# Designing an antibody against the chaperone modulator CbpM

The target is CbpM from Flavobacteriaceae, possibly just one domain of it: MERTDLIPVKLVCKHYKVPVAFINRLKEFQLIELKAYKGTFFIHNKELIKVEKIVRLHYDLDINIEGIDAIYNLLEQVYALRQEIRMLHNRLRLYEDL

The starting binder is an antibody Fv, with heavy-chain and light-chain variable domains: VH: EVQLVESGGGVVQPGRSLRLSCAASGFTVSSYDMHWVRQAPGKGPEWVAVILTFAGRKHSADSVKGRFTISRDNSFNTLYLQMNSLGPEDTAVYYCARPSPYDFREGRGGYIEFWGQGTLVTVSS VL: QSVLTQPPSVSGAPGQRVTISCTGSSSVNLGDNDVHWYQQLPGRAPKLLIFDDNKRPSGVPDRFSGSKSGTSASLAITGLQTEDEAYYYCQSDDDDTNDPVFGGGTKVTVL

Backbone model:
């Protein structure tokens, strides 16, 4: 296999013991990206941490996919606000050094 | 060396309960997915249950769902199968089994690498 | 009823080649799932013989080989020996649940 960072979806499903349909729903909600190659689907290995968290939210905490989507939309907002705060702090420090 | 030793089998009446144990040595039981697999006389193996390393998640075959519960005790390095509401269809040799860990780089894993010697459960009146 | 289909028995004389087939079902496509093989000697637990269609673990003689073509898998034993008299099981995974599924077994008899 020439793509060292791509993992077959079926193998991910075997490892976490989740149905392939579950992964497809995550793609439909744009929570993860899938890559198509030669009639099969792959996921980038860097997305595995997110998949693990989503599996825990769904199967351990009984949060449906719609709720998980809302959680990740809120997390994106928090991240954006933190970056804005950091940018403002950096600009303030430059002003204070004058 | 990896070793798996099952115990707790015996003859029981229908409707009764039984708990099987699997003592593991040569590895830490909590570091691997662990299975129970049974084999009725004259038949092929039938997967019964798994406990995953991932979050300690448990899954069981539809034929035993709600009646059998897999668990482990890390202090004693032991896997368990609690079997309730036993019927004649549950008569089998029960094996604990350790699968090969998944290796995403090599695209392999999940085959059963080690089997115990089994313990016989007979359900009869 | 087994999800994977194997012939109930095969036989051969010492030194001959025998093959054991394993075919999937509507719920187990062997083209999409790896196939593993186990040997079970009389009165013993199963032992891994072949994994990932065609790979041998350390300690398994090279006269045992596995192959897969389309949706059918095969175990071959060449140079058949009396100690090869055993049951052989194929194993794969359910397409949907990924639960392990096994064949009903094939008895190899050495004539």
């Amino acid at each position: 296999m020439e793509r060292t960072d791509l993992i077959p979806v079926k193998l991910v499903c075997k490892h976490y013991k989740v149905p392939v349909a579950f992964i497809n729903r995550l793609k439909e909600f744009q929570l993860i990206e899938l890559k198509a190659y030669k009639g099969t689907f792959f996921i980038h290995n860097k997305e595995l941490i997110k998949v693990e968290k989503i599996v825990r939210l769904h199967y351990d905490l009984d949060i449906n996919i719609e709720g998980i989507d809302a959680i990740y939309n809120l997390l994106e907002q928090v991240y954006a606000l933190r970056q804005e705060i950091r940018m403002l702090h950096n600009r303030l420090r430059l002003y204070e050094d004058l | 060396e990896v070793q798996l030793v099952e115990s707790g089998g015996g003859v029981v009446q229908p409707g009764r309960s039984l708990r099987l144990s699997c003592a593991a040595s040569g590895f830490t039981v909590s570091s691997y997915d662990m299975h129970w697999v049974r084999q009725a006389p004259g038949k092929g193996p039938e997967w019964v249950a798994v406990i995953l390393t991932f979050a300690g998640r448990k899954h069981s075959a539809d034929s035993v769902k709600g009646r059998f519960t897999i668990s482990r005790d890390n202090s004693f390095n032991t896997l368990y199968l609690q079997m309730n509401s036993l019927g004649p269809e549950d008569t089998a040799v029960y094996y604990c089994a350790r699968p090969s860990p998944y290796d995403f780089r090599e695209g392999r894993g999940g085959y059963i690498e080690f089997w115990g010697q089994g313990t016989l459960v007979t359900v009869s009146s | 009823q087994s999800v994977l289909t194997q012939p109930p028995s095969v036989s051969g004389a010492p030194g001959q080649r025998v093959t054991i087939s394993c075919t999937g079902s509507s719920s187990v496509n062997l083209g999409d799932n790896d196939v593993h093989w186990y040997q079970q000697l009389p009165g013993r637990a199963p032992k891994l013989l072949i994994f990932d269609d065609n790979k041998r673990p350390s300690g398994v003689p090279d006269r045992f080989s596995g192959s897969k073509s389309g949706t059918s898998a095969s175990l071959a034993i060449t140079g058949l020996q009396t100690e090869d008299e055993a049951y052989y099981y194929c194993q794969s995974d359910d397409d949907d649940t990924n639960d392990p599924v096994f064949g009903g077994g094939t008895k190899v008899t050495v004539l």

The site on CbpM is mostly helical. One stretch carries Lys10, Leu11, Lys14, His15 and Tyr16, then turns into a loop at Lys17. Nearby are Ile7, on a strand, and a helical surface running from Leu48 to Tyr59.

Everything here is an in silico prediction, with structures and outcomes alike computed rather than measured. Each design is compared with the parent sequence, the best one so far. Antibody residues are numbered sequentially along each chain.

## 1. Would the antibody bind better or worse after heavy-chain Arg57Leu?

Worse, the model predicts. In the parent sequence, this CDR-H2 arginine lies against the target's Tyr59 and forms a salt bridge with its Asp60. Leucine is shorter and uncharged, so it cannot make that bridge. The model finds no reliable pose for the mutant, so its contacts are unknown.

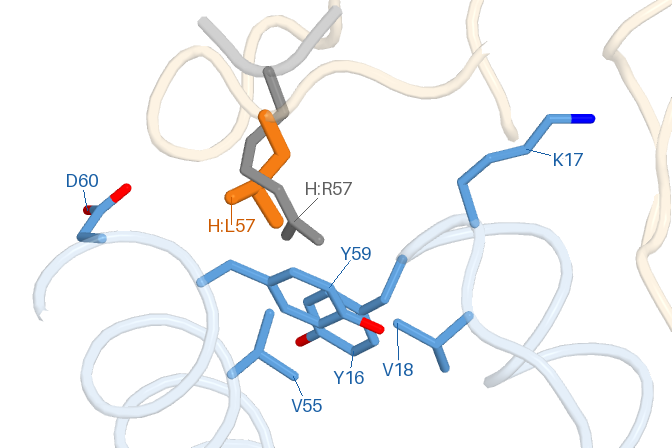
Heavy-chain Arg57Leu near the target's Tyr59 and Asp60, with the old side chain in gray, the new one in orange and target residues in blue. In every panel, a dashed line is a polar contact in that particular model; the discussion ignores those that don't recur across predictions.

## 2. How do heavy-chain Arg57Tyr and Tyr102Trp together affect binding?

Unfavourably: predicted binding suffers. The first mutation again removes the charge facing the target's Asp60. The second enlarges a CDR-H3 ring that rests on the target's Leu11, Lys14 and His15. No convincing complex emerges, and either mutation could be responsible.

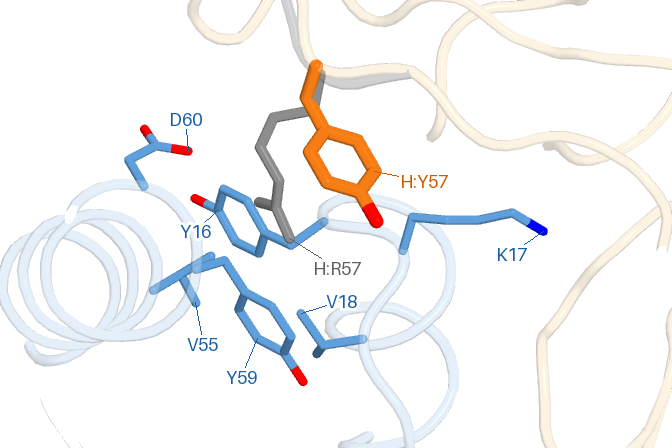
Heavy-chain Arg57Tyr, laid onto the parent's pose, near the target's Tyr59 and Asp60.

## 3. Is heavy-chain Tyr102Lys harmful or helpful?

Harmful, apparently, in the prediction. Lysine replaces the ring with a flexible, positive side chain beside the target's greasy Leu11 and positive Lys14. Poorer packing and charge repulsion are plausible causes, though the pose is too uncertain to tell.

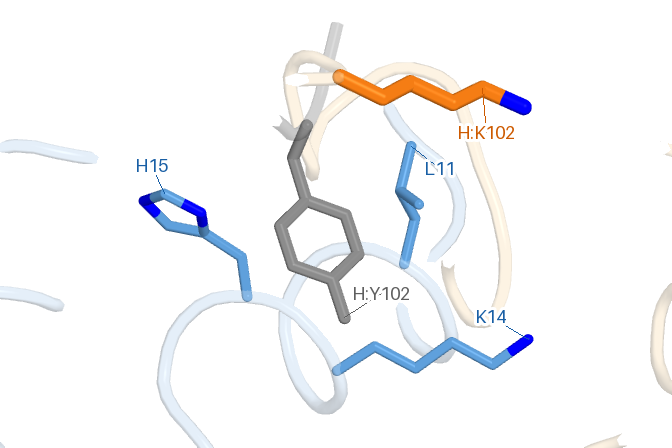
Heavy-chain Tyr102Lys, laid onto the parent's pose, beside the target's Leu11, Lys14 and His15.

## 4. Does heavy-chain Gly110Ser raise binding?

It doesn't; it lowers predicted binding. This CDR-H3 glycine has no consistent contact with the target, and the serine variant has no dependable pose, so contacts offer no explanation. Glycine allows backbone angles that other residues resist, and the loop may need that freedom.

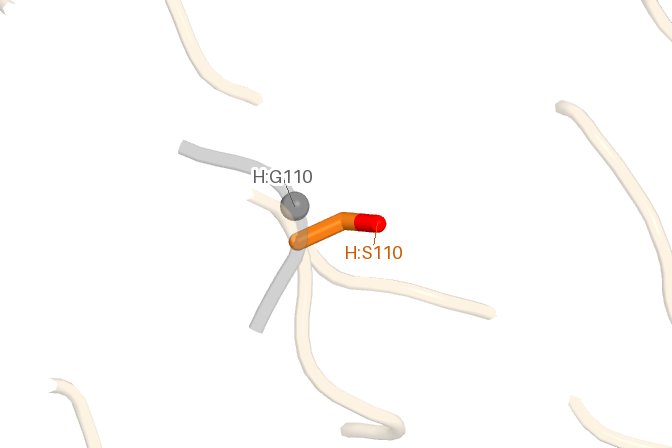
Heavy-chain Gly110Ser, with no target residue close enough to draw.

## 5. If we swap in heavy-chain Arg57Ile, does the antibody hold on any differently?

Yes, it is predicted to lose some hold, and the model cannot place it with confidence. Like leucine, isoleucine lacks the reach and charge to pair with the target's Asp60. A greasy side chain alone seems insufficient beside the target's Tyr59.

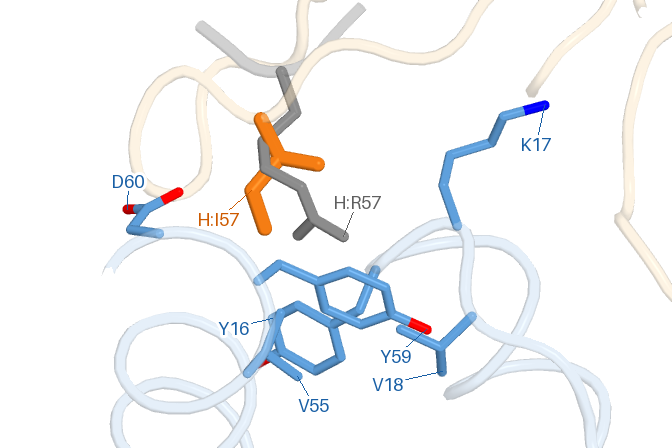
Heavy-chain Arg57Ile near the target's Tyr59 and Asp60.

## 6. Should we expect light-chain Asp95Tyr to boost binding?

No, expect little change. This CDR-L3 residue hydrogen-bonds to the target's Lys10 through its backbone, which tyrosine does too. That may be why the swap is tolerated, even though light-chain Asn33 loses its own bond to Lys10. The parent sequence stays.

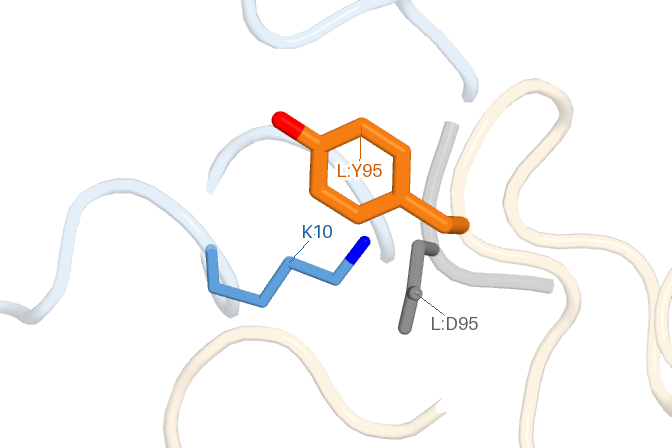
Light-chain Asp95Tyr beside the target's Lys10.

## 7. Would binding be better or worse with heavy-chain Phe104Leu and light-chain Asp99Asn?

Worse, by the model's estimate. The CDR-H3 phenylalanine fills a largely hydrophobic patch formed by the target's Ile7, Leu11, His15 and Leu48, and leucine offers less surface. The CDR-L3 aspartate makes a salt bridge with the target's Lys17, which neutral asparagine cannot. The pose is unreliable, and the two effects cannot be separated.

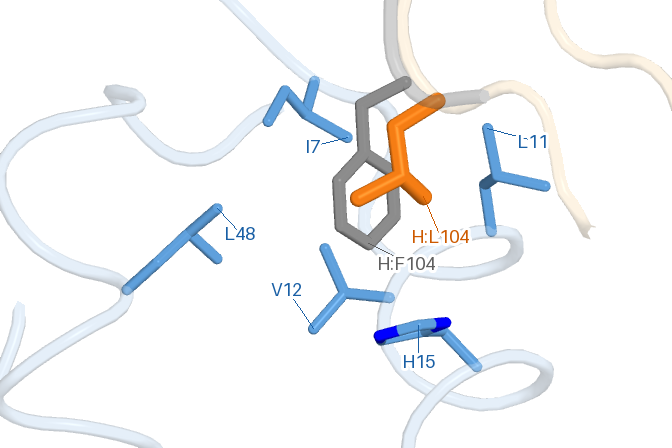
Heavy-chain Phe104Leu among the target's Ile7, Leu11, Val12, His15 and Leu48.

## 8. How do heavy-chain His59Gln and light-chain Asp94Glu together affect binding?

Favourably: predicted binding improves. In CDR-H2, glutamine rests against the target's Lys17, as histidine did. In CDR-L3, the aspartate only grazed the target's Lys10, and the longer glutamate finds no lasting partner. The contacts don't explain the gain, and neither mutation can claim it alone. Both enter the parent sequence.

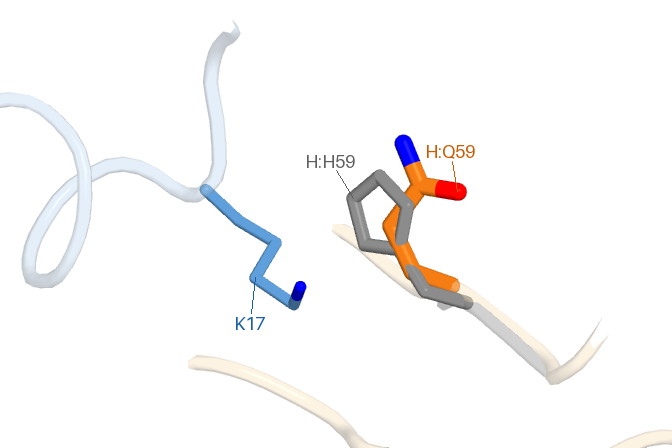
Heavy-chain His59Gln beside the target's Lys17.

## 9. Is heavy-chain Arg105Asp harmful or helpful?

Neither, apparently: predicted binding is similar. This CDR-H3 arginine has no regular partner on the target, and aspartate merely brushes the target's Thr4. Elsewhere, light-chain Asp96 gains a backbone-to-backbone hydrogen bond with the target's Val20, to no evident benefit. The mutation is not kept.

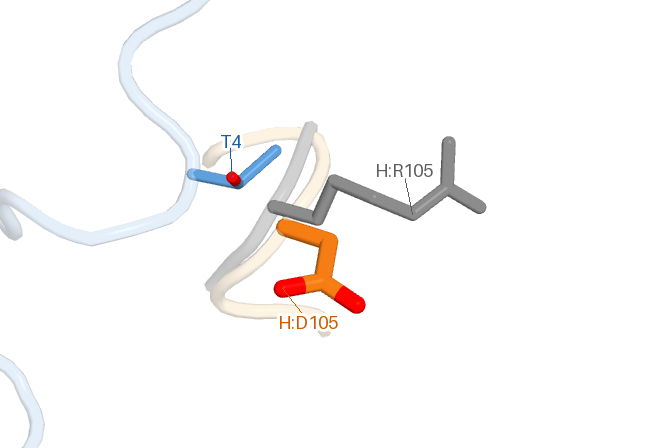
Heavy-chain Arg105Asp near the target's Thr4.

## 10. Does heavy-chain Pro99Asn raise binding?

It does, and the predicted gain is large. Neither proline nor asparagine keeps in contact with the target from this spot at the base of CDR-H3. Elsewhere, the backbone of heavy-chain Gly110 gains a hydrogen bond to the target's Lys14, and the bond between light-chain Asp96 and the target's Val20 appears again.

Proline restricts the backbone, so replacing it may let the loop settle into a better shape. This design becomes the parent sequence.

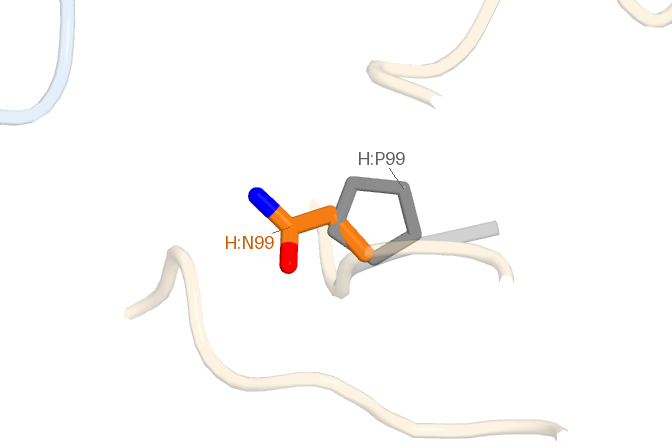
Heavy-chain Pro99Asn, with no target residue close enough to draw.

## 11. With light-chain Asn98Phe, does the antibody hold on any differently?

Not really; the modelled hold is much as before. This CDR-L3 asparagine hydrogen-bonds to the target's Lys10 and leans on its Lys14. Phenylalanine gives up those bonds to Lys10 but packs against the target's Lys10, Cys13, Lys14 and Val20, keeping a backbone bond to Lys17.

The backbone of heavy-chain Gly109 gains a bond to the target's Lys14. However, light-chain Asn33 and Asp95 let go of the target's Lys10, and heavy-chain Trp47 leaves its Lys17. Gains and losses seem to cancel, and the parent sequence stands.

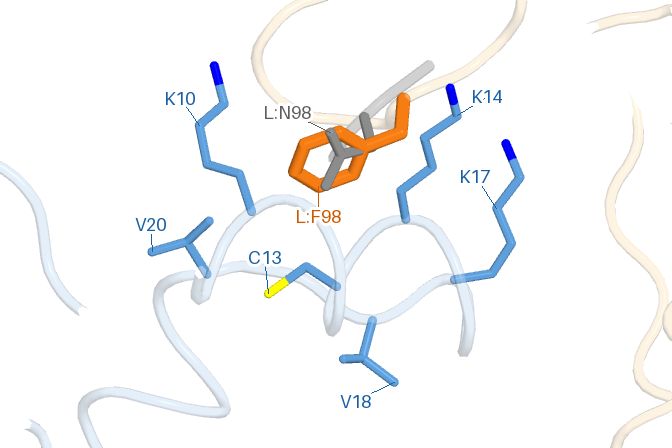
Light-chain Asn98Phe among the target's Lys10, Cys13, Lys14, Lys17 and Val20.

## 12. Should we expect heavy-chain Tyr102Ile to boost binding?

Yes, a boost is predicted. Isoleucine keeps tyrosine's packing against the target's Leu11, Lys14 and His15, while giving up a hydrogen bond to the Lys14 backbone. Nearby, heavy-chain Phe104 now also reaches the target's Val12.

A compact hydrophobic residue may help that neighbour seat itself, a reading consistent with the earlier lysine and tryptophan designs. Isoleucine joins the parent sequence.

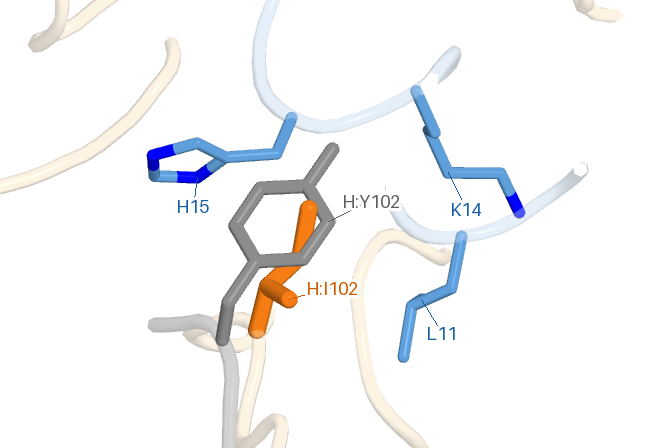
Heavy-chain Tyr102Ile against the target's Leu11, Lys14 and His15.

## 13. Would the antibody bind better or worse after heavy-chain Gly109Ser?

Far worse, the model predicts. Glycine and serine both just skim the target's Leu11 and Lys14, but heavy-chain Phe104 loses its contact with the target's Val12. That seems a small change for so large a drop. Adding a side chain may strain the CDR-H3 loop.

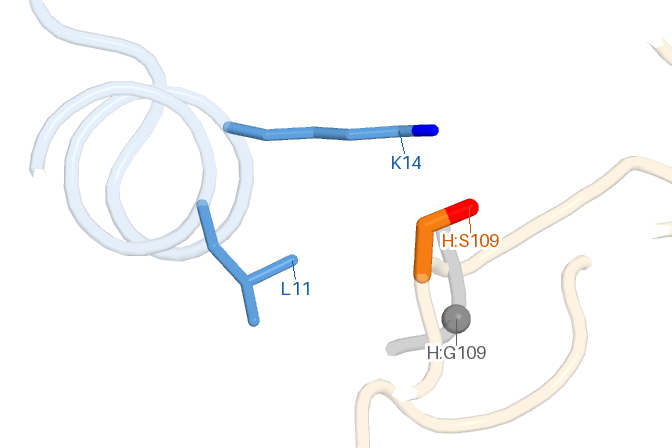
Heavy-chain Gly109Ser near the target's Leu11 and Lys14.

## 14. How does heavy-chain Arg57Lys affect binding?

The effect is neutral: predicted binding is essentially unaltered. In the current parent, arginine lies against the target's Tyr59 and hydrogen-bonds to the backbone of its Tyr16 and Lys17, without the earlier salt bridge to Asp60. Lysine reproduces these contacts.

Taken with the leucine and isoleucine results, this suggests the position wants a long, positive hydrogen-bond donor. Arginine stays.

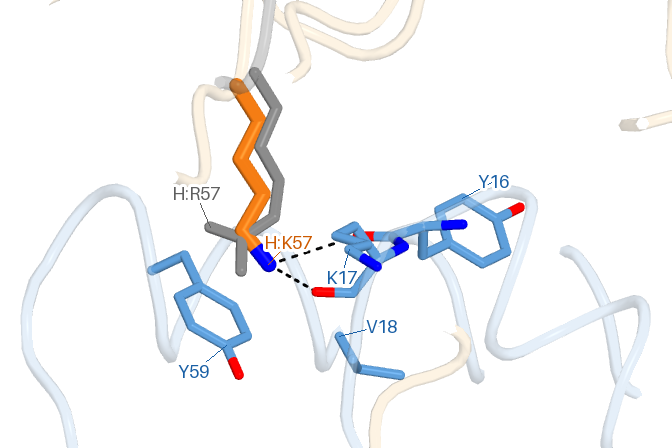
Heavy-chain Arg57Lys beside the target's Tyr16, Lys17 and Tyr59.

## 15. Is heavy-chain Arg105Asp harmful or helpful in the current parent?

Harmful, apparently, according to the model. As before, arginine has no stable contact and aspartate only brushes the target's Thr4, so the contacts don't account for the decline. The loop has since acquired heavy-chain Asn99 and Ile102, and a mutation tolerated in one background can be costly in another.

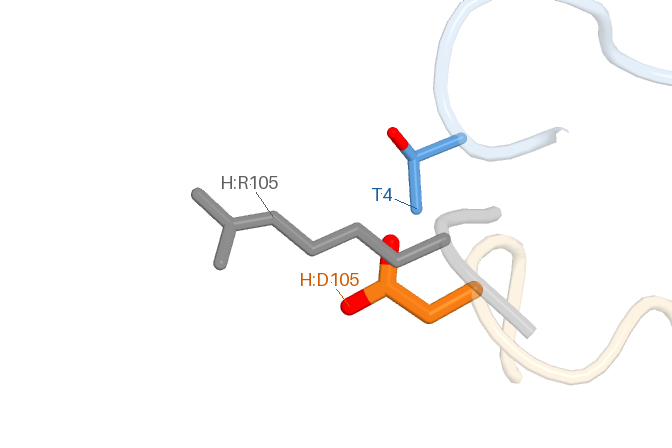
Heavy-chain Arg105Asp near the target's Thr4.

## 16. Does heavy-chain Arg108Trp raise binding?

It doesn't; predicted binding falls sharply. This CDR-H3 arginine makes only glancing contact with the target's Leu11. Tryptophan packs against both Leu11 and His15, but the antibody shifts on the target.

Heavy-chain Leu52 loses the target's Lys17, and heavy-chain Phe54 trades the target's Val55 and Arg56 for Val51. Heavy-chain Ala55 picks up the target's Glu52 and Val55. The bulky ring seems to gain local contact at the expense of CDR-H2's fit, and it is not kept.

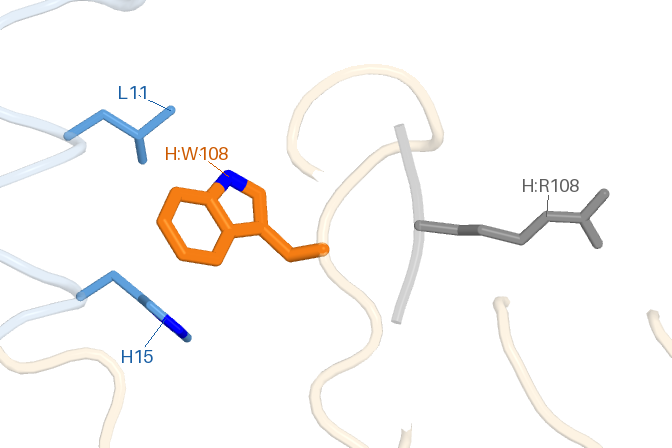
Heavy-chain Arg108Trp beside the target's Leu11 and His15, with the old binder laid onto the new pose.

## The resulting antibody

Design 12 is the best overall: VH: EVQLVESGGGVVQPGRSLRLSCAASGFTVSSYDMHWVRQAPGKGPEWVAVILTFAGRKQSADSVKGRFTISRDNSFNTLYLQMNSLGPEDTAVYYCARNSPIDFREGRGGYIEFWGQGTLVTVSS VL: QSVLTQPPSVSGAPGQRVTISCTGSSSVNLGDNDVHWYQQLPGRAPKLLIFDDNKRPSGVPDRFSGSKSGTSASLAITGLQTEDEAYYYCQSDEDDTNDPVFGGGTKVTVL

It carries heavy-chain His59Gln, Pro99Asn and Tyr102Ile, plus light-chain Asp94Glu. Its predicted binding is far better than the starting antibody's, though the modelled interface is only moderately confident.

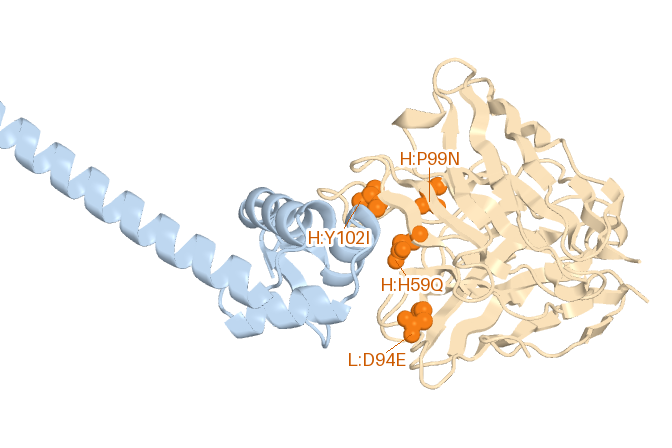
The final complex, with the target in pale blue, the binder in pale orange and side chains that differ from the start as orange spheres.

## What CbpM wants from a binder

The predictions favour hydrophobic packing around the target's Leu11 and His15, supplied by a compact heavy-chain Ile102 and an aromatic heavy-chain Phe104. Heavy-chain Phe54 covers a second patch at the target's Tyr16, Glu52, Val55 and Arg56. Beside it, heavy-chain position 57 does best with arginine or lysine.

The target's lysines meet acidic and polar partners. Light-chain Asp93 pairs with the target's Lys14 and light-chain Asp99 with its Lys17, while CDR-L3 backbone groups and light-chain Asn33 hydrogen-bond to its Lys10. Light-chain positions 95 and 98 each tolerate an aromatic ring, without predicted gain.

Loop shape appears to matter too, with the predictions favouring asparagine over proline at heavy-chain position 99 and glycine over serine at 109 and 110. In the heavy chain, they argue against purely hydrophobic residues at 57, lysine at 102, aspartate at 105 in the final loop, and tryptophan at 108.